A tryptophan near the end of the chain stood out at this site, a broad aromatic ring on a helical surface that also offered leucine, methionine, glycines and charged residues. The target was adenylyl-sulfate kinase from Opitutus sp. GAS368, possibly one domain of it, and the binder was a 68-residue miniprotein with two helices.

Target sequence: MFWFFGLSGAGKTTLATGLAEGLRAEGRTVLLLDGDELRAGLCHDLGFSDDARAENIRRAAELAKLAKEQGQVVLAAFITPRENLRRLVRSIIGVDRLDMIWVDAPLEVCRRRDPKGLYQRSAAGMVPFFTGVDSIFEKPVRPELRMQTDRHTVEELQLELMKFCWKRFG

Starting binder: QEDREREEEERLESELRKALRRFNRAVRRREESGDDSDEDEEGLRRLWKLLMMLMRKIMELEEARRSR

Computed backbone of the complex, before any changes:
Amino acid sequence: MFWFFGLSGAGKTTLATGLAEGLRAEGRTVLLLDGDELRAGLCHDLGFSDDARAENIRRAAELAKLAKEQGQVVLAAFITPRENLRRLVRSIIGVDRLDMIWVDAPLEVCRRRDPKGLYQRSAAGMVPFFTGVDSIFEKPVRPELRMQTDRHTVEELQLELMKFCWKRFG
Amino acid sequence: QEDREREEEERLESELRKALRRFNRAVRRREESGDDSDEDEEGLRRLWKLLMMLMRKIMELEEARRSR
């Protein structure tokens, strides 16, 4: 399974959705787990404290594990800003069944893109504890793939992701 | 020899980029409309099949170059 992580606006959802639609077109059963969607449902009870973010990630990882055990391809898109959260994901899912994909763009680029309006709302005080602005995003130690969305076109990154996916599932 | 292979690789990459743009537009249209018509599904299947074929050919050329 693939776990996309990075700042809001880095391109996680674009890459994950495109891949999900391609795999579904191929006949695969795909579960796409998105951090914003979980907070609207399964995680609606969670705030944005460090403990609540860890619980959000824990719930997502346990759901991914169950879906994977039932033969689904799982794609996850979560900021996952700290190494201890990434280690939690690896411990729940297992390192031999998980590829963590760093969707890497500098904060300045993500802020300029602002695809969900979150940076604009954060500047107006409407999004407390926003990662990259109010709290830290730690550089990962060893992601299985780094996708630099500020240095390559979407198509170039999609091709790289498709090749990576082929080596895992092909 | 090598010039011919480079030209073919460039051609495949150009075709791949075109197919990816079409695929991405089709995905975006489904997200905006929420409609899963049979024609839209068939169109996505065809585009993805084309993408996979082009990707495989590009990977074959890249592997051949690495082996030399």

Every structure and binding effect here was a computed estimate, and none was measured. All swaps were in the binder, and each variant was compared with the incumbent, the best design up to then.

## Variant 1: positions 20, 23 and 55

What L to V at position 20, F to Y at 23 and M to F at 55 produced was far weaker predicted binding. The binder's L20 had rested against the target's E155 and Q158, F23 against G18, E21 and G22, and M55 among L159, M162, K163 and W166. The variant could not be placed reliably, so no swap could be singled out.

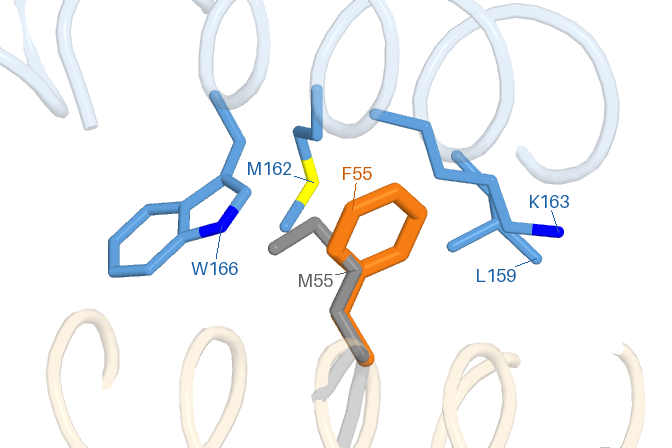
M to F at position 55, overlaid on the earlier pose, with the old side chain gray, the new one orange and the target's L159, M162, K163 and W166 blue. These views use one predicted model apiece and draw its polar contacts as dashes; only those that persist from model to model count as bonds in the text.

## Variant 2: positions 20, 55 and 58

After L to W at position 20, M to V at 55 and I to W at 58, predicted affinity was much lower. No trustworthy pose emerged. Tryptophan may have crowded the space beside the target's E155 and Q158, or valine may have lacked methionine's reach.

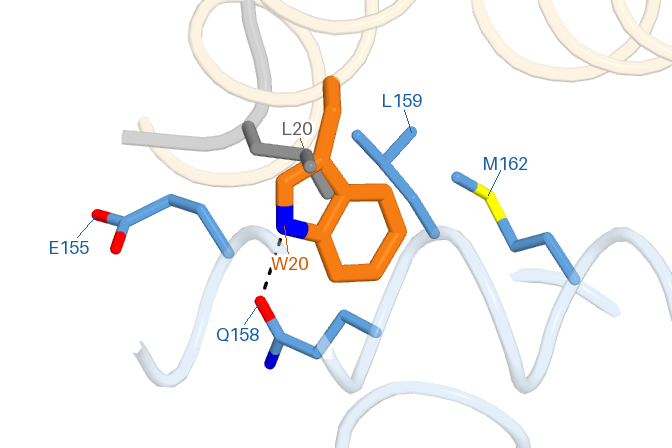
L to W at position 20, with the target's E155, Q158, L159 and M162.

## Variant 3: positions 31 and 49

The thing to know about E to R at position 31 and K to A at 49 was that they strengthened the predicted interaction. The binder's E31 had only grazed the target's T17, whereas arginine settled against it; position 49 made no lasting contact either way. Positive charge plausibly suited the neighborhood of the target's E21. The binder's W48 also gained contact with A25 and a hydrogen bond to E26. This variant became the incumbent.

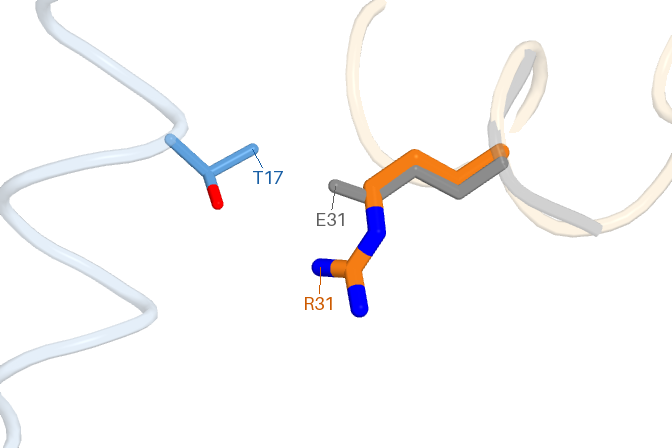
E to R at position 31, with the target's T17.

## Variant 4: positions 17, 45 and 51

R to W at position 17, R to Y at 45 and L to I at 51 produced far weaker modelled binding. Yet each new side chain touched more of the target: W17 met E155, E156 and L159, Y45 added E26 to A25, and I51 met M162. Losing positive charges beside target glutamates may have outweighed this, as may contacts lost by the binder's L20, F23 and W48.

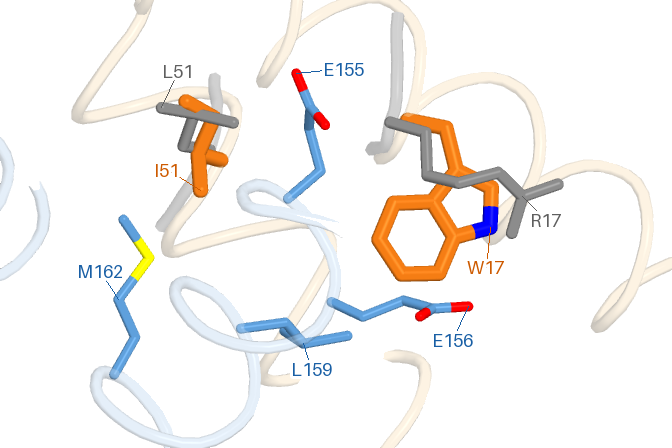
R to W at position 17 and L to I at 51, with the target's E155, E156, L159 and M162.

## Variant 5: positions 1, 7 and 21

After Q to G at position 1, E to A at 7 and R to K at 21, predicted affinity was higher. Positions 1 and 7 stayed off the interface, and lysine lay against the target's E155 as arginine had, so the swaps' own contacts did not explain the gain. Elsewhere, the binder's E13 gained contact with the target's L159 and a salt bridge to K163, while M55 left L159. This became the incumbent.

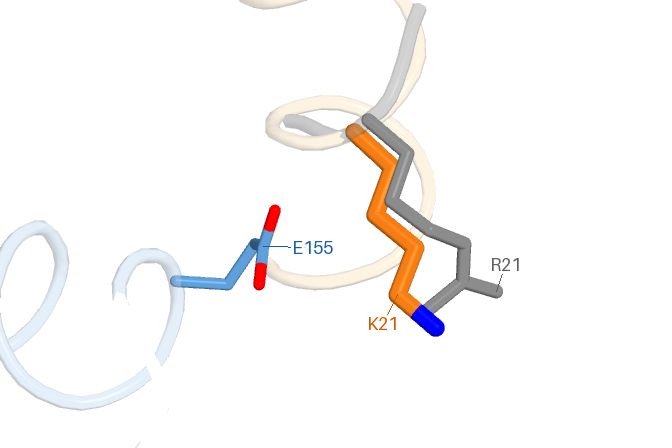
R to K at position 21, with the target's E155.

## Variant 6: positions 17, 48 and 55

R to L at position 17, W to L at 48 and M to V at 55 greatly weakened the predicted interaction, leaving no dependable pose. The binder's W48 had covered the target's G22, A25, E26 and M162, hydrogen bonding to E26 and the G22 backbone. Leucine could supply neither the ring nor its donor, although the other swaps also altered interface residues.

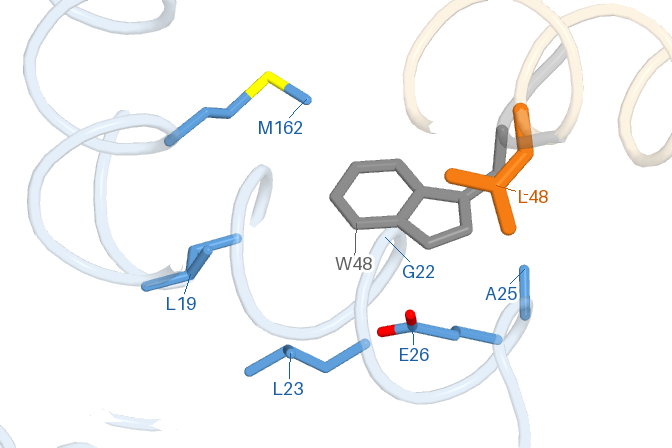
W to L at position 48, with the target's L19, G22, L23, A25, E26 and M162.

## Variant 7: positions 45, 59 and 62

What R to K at position 45, M to Q at 59 and E to Q at 62 produced was much weaker predicted binding. K45 reached the target's A25, but Q59 merely brushed W166, where methionine had lain along K163, W166 and K167. Neutral Q62 lost the salt bridge to the target's K163, and the binder's E13 lost its bridge too. Both nonpolar cover and charge pairing probably mattered.

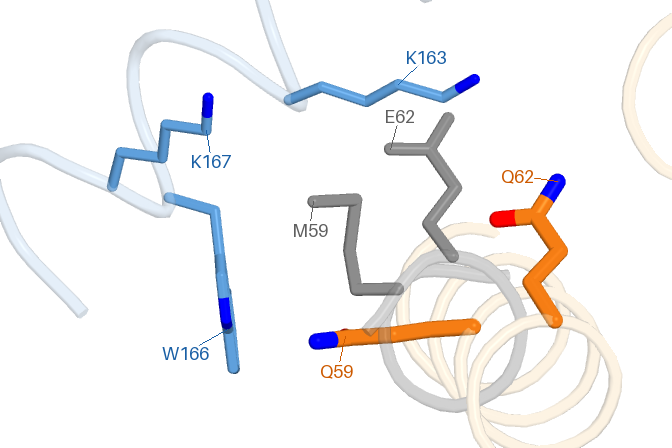
M to Q at position 59 and E to Q at 62, with the target's K163, W166 and K167.

## Variant 8: positions 2 and 48

After E to R at position 2 and W to Y at 48, computed affinity was far lower. Tyrosine covered the same target residues as tryptophan but lost the hydrogen bonds to G22 and E26. Position 2 stayed clear of the target, making those bonds the likelier cause, though the binder's E13 also let go of the target's L159 and K163.

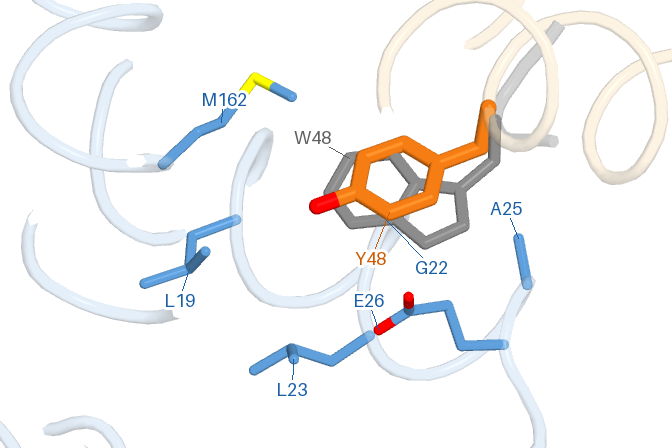
W to Y at position 48, with the target's L19, G22, L23, A25, E26 and M162.

## Variant 9: positions 13, 52 and 55

E to W at position 13, M to Y at 52 and M to L at 55 sharply weakened the predicted interaction, and the binder's placement became uncertain. Tryptophan could not keep the salt bridge to the target's K163, and both methionine replacements were less flexible, which may have suited the surface around M162 and W166 poorly.

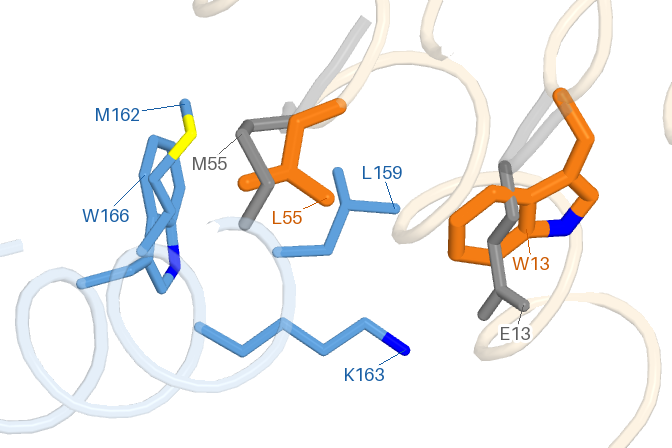
M to L at position 55 and E to W at 13, with the target's L159, M162, K163 and W166.

## Variant 10: positions 27, 55 and 56

V to L at position 27, M to Y at 55 and R to L at 56 produced far weaker expected binding. The binder's V27 had touched the target's E21, while M55 and R56 both met W166. Arginine can lie favorably along an aromatic ring, but without a credible pose that loss remained just one possible cause.

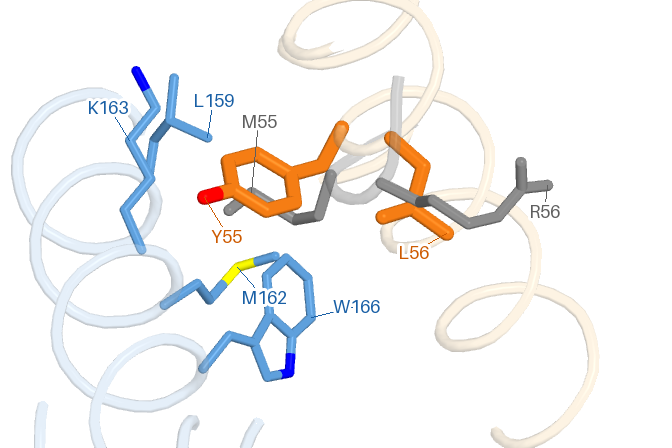
M to Y at position 55 and R to L at 56, with the target's L159, M162, K163 and W166.

## Variant 11: positions 9, 21 and 51

After E to M at position 9, K to R at 21 and L to I at 51, predicted affinity was about the same, and the incumbent stayed. Position 9 lost a marginal contact with the target's K163, and arginine met E155 as lysine had. I51 sat more firmly against the target's M162, but the binder's L20 left it, perhaps an even trade.

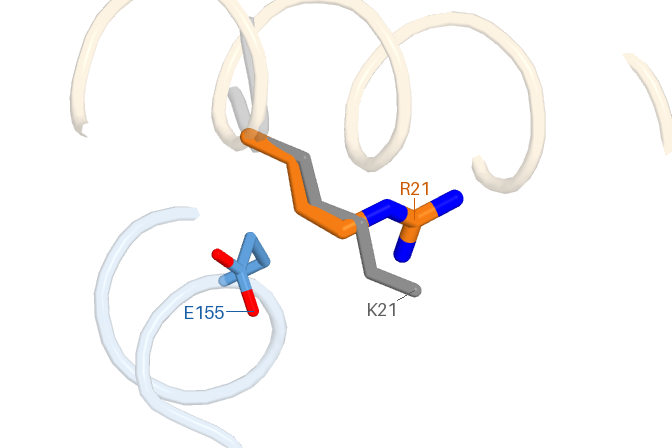
K to R at position 21, with the target's E155.

## Variant 12: positions 16 and 48

The thing to know about L to I at position 16 and W to Y at 48 was that they weakened the predicted interaction. Isoleucine kept leucine's contact with the target's L159. Tyrosine again lacked the hydrogen bonds and this time lost the target's M162 too, while the binder's F23 slipped off G18 and G22. Suspicion fell mainly on position 48.

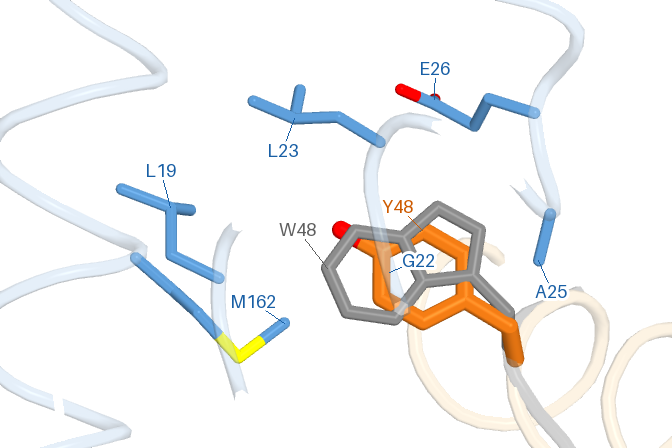
W to Y at position 48, with the target's L19, G22, L23, A25, E26 and M162.

## Variant 13: positions 45, 48 and 58

What R to Q at position 45, W to F at 48 and I to L at 58 produced was far weaker modelled binding, with no reliable pose. The binder's R45 and I58 had only skimmed the target's A25 and K163. That pointed toward phenylalanine, whose ring could not donate a hydrogen bond.

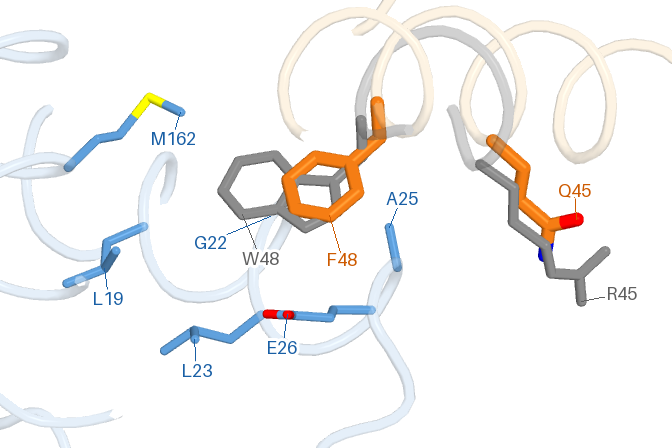
W to F at position 48 and R to Q at 45, with the target's L19, G22, L23, A25, E26 and M162.

## Variant 14: positions 16, 20 and 45

After L to N at position 16, L to A at 20 and R to I at 45, predicted affinity was much lower. I45 touched the target's A25, but N16 set a polar amide against its greasy L159, and A20 gave up Q158 and M162 while picking up L159. Poorer nonpolar packing was a plausible cause, alongside the loss of the binder's E13 salt bridge.

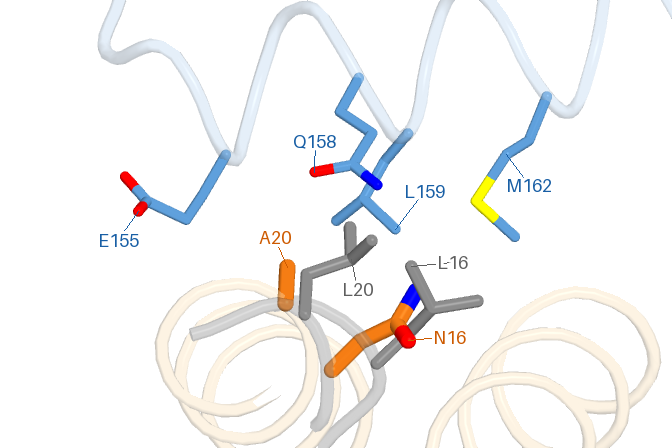
L to A at position 20 and L to N at 16, with the target's E155, Q158, L159 and M162.

## Variant 15: positions 31, 52 and 55

R to S at position 31, M to F at 52 and M to Q at 55 greatly weakened the predicted interaction, and no convincing pose remained. Serine was probably too short to reach the target's T17, and phenylalanine enlarged a peripheral residue. Glutamine roughly kept methionine's length but brought polarity to the target's M162 and W166.

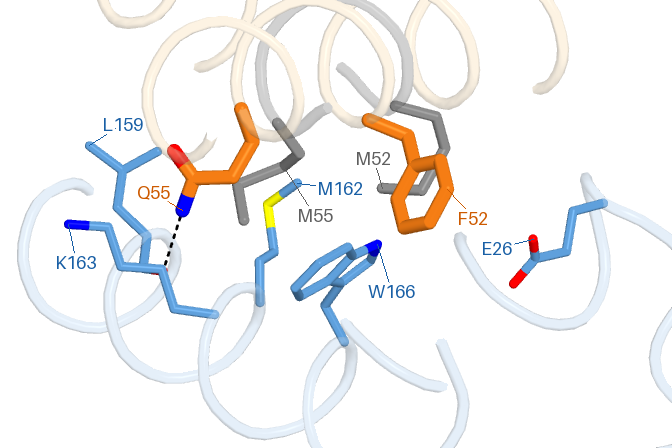
M to Q at position 55 and M to F at 52, with the target's E26, L159, M162, K163 and W166.

## Variant 16: positions 16, 51 and 58

L to I at position 16, L to I at 51 and I to L at 58 produced tighter predicted binding. I16 still met the target's L159, I51 firmed up a faint contact with M162, and L58 brushed L159 as well as K163. The binder's M52 gained the target's W166 and M55 regained L159, though F23 left G18. Each swap had appeared before in an unsuccessful variant, so this combination, perhaps through a snugger fit, earned the credit. It became the incumbent.

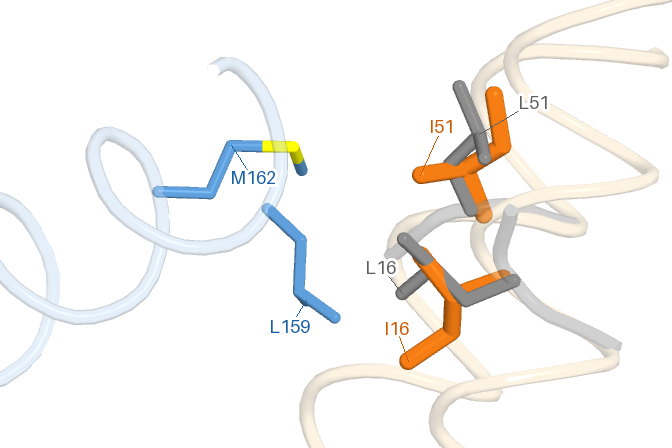
L to I at positions 16 and 51, with the target's L159 and M162.

## Variant 17: positions 17, 21 and 24

After R to N at position 17, K to D at 21 and N to A at 24, predicted affinity was far lower. N17 kept the target's E155 but lost E156, D21 put negative charge beside E155, and A24 forfeited hydrogen bonds to E155 and Q158. Together they probably spoiled the match to this acidic patch.

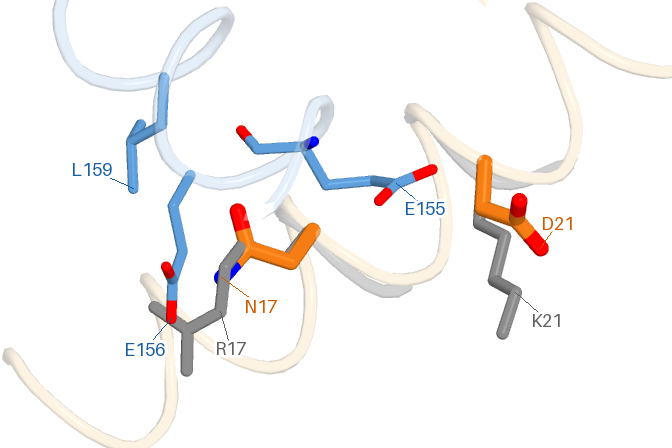
R to N at position 17 and K to D at 21, with the target's E155, E156 and L159.

## What the target wanted

Variant 16 was the best overall, carrying the swaps of variants 3 and 5 along with its own. Its interface was modelled with confidence, and its predicted binding was far better than the starting design's.

Final binder: GEDRERAEEERLESEIRKALKRFNRAVRRRRESGDDSDEDEEGLRRLWALIMMLMRKLMELEEARRSR

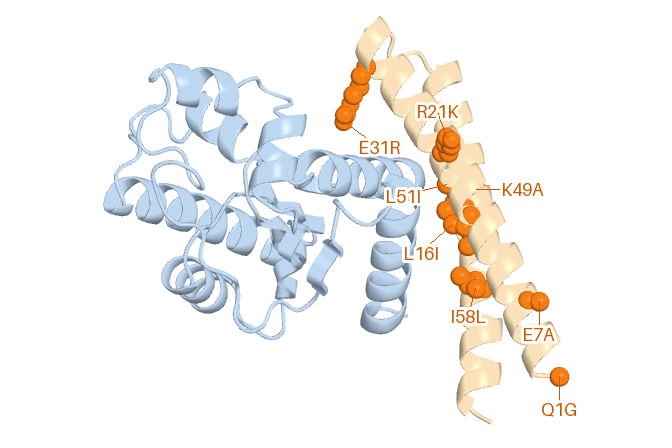
The final complex, with the target pale blue, the binder pale orange and side chains that differ from the start as orange spheres.

The predictions favored tryptophan at binder position 48, lying over the target's G22 and hydrogen bonding there. They favored methionines at 55 and 59 against the target's K163 and W166, and medium-sized aliphatic residues at 16, 20 and 51 around L159 and M162. Every variant that replaced W48 or M55 fared worse, although none changed either alone.

Around this core, the predictions favored complementary polar groups: positive residues at binder positions 17 and 21 by the target's E155, asparagine at 24 for E155 and Q158, arginines at 30 and 31, both finally salt-bridged to E21, and glutamates at 13 and 62 for K163. They argued against an acid beside the target's E155, polar replacements in the nonpolar core, and adding bulk merely to make more contact.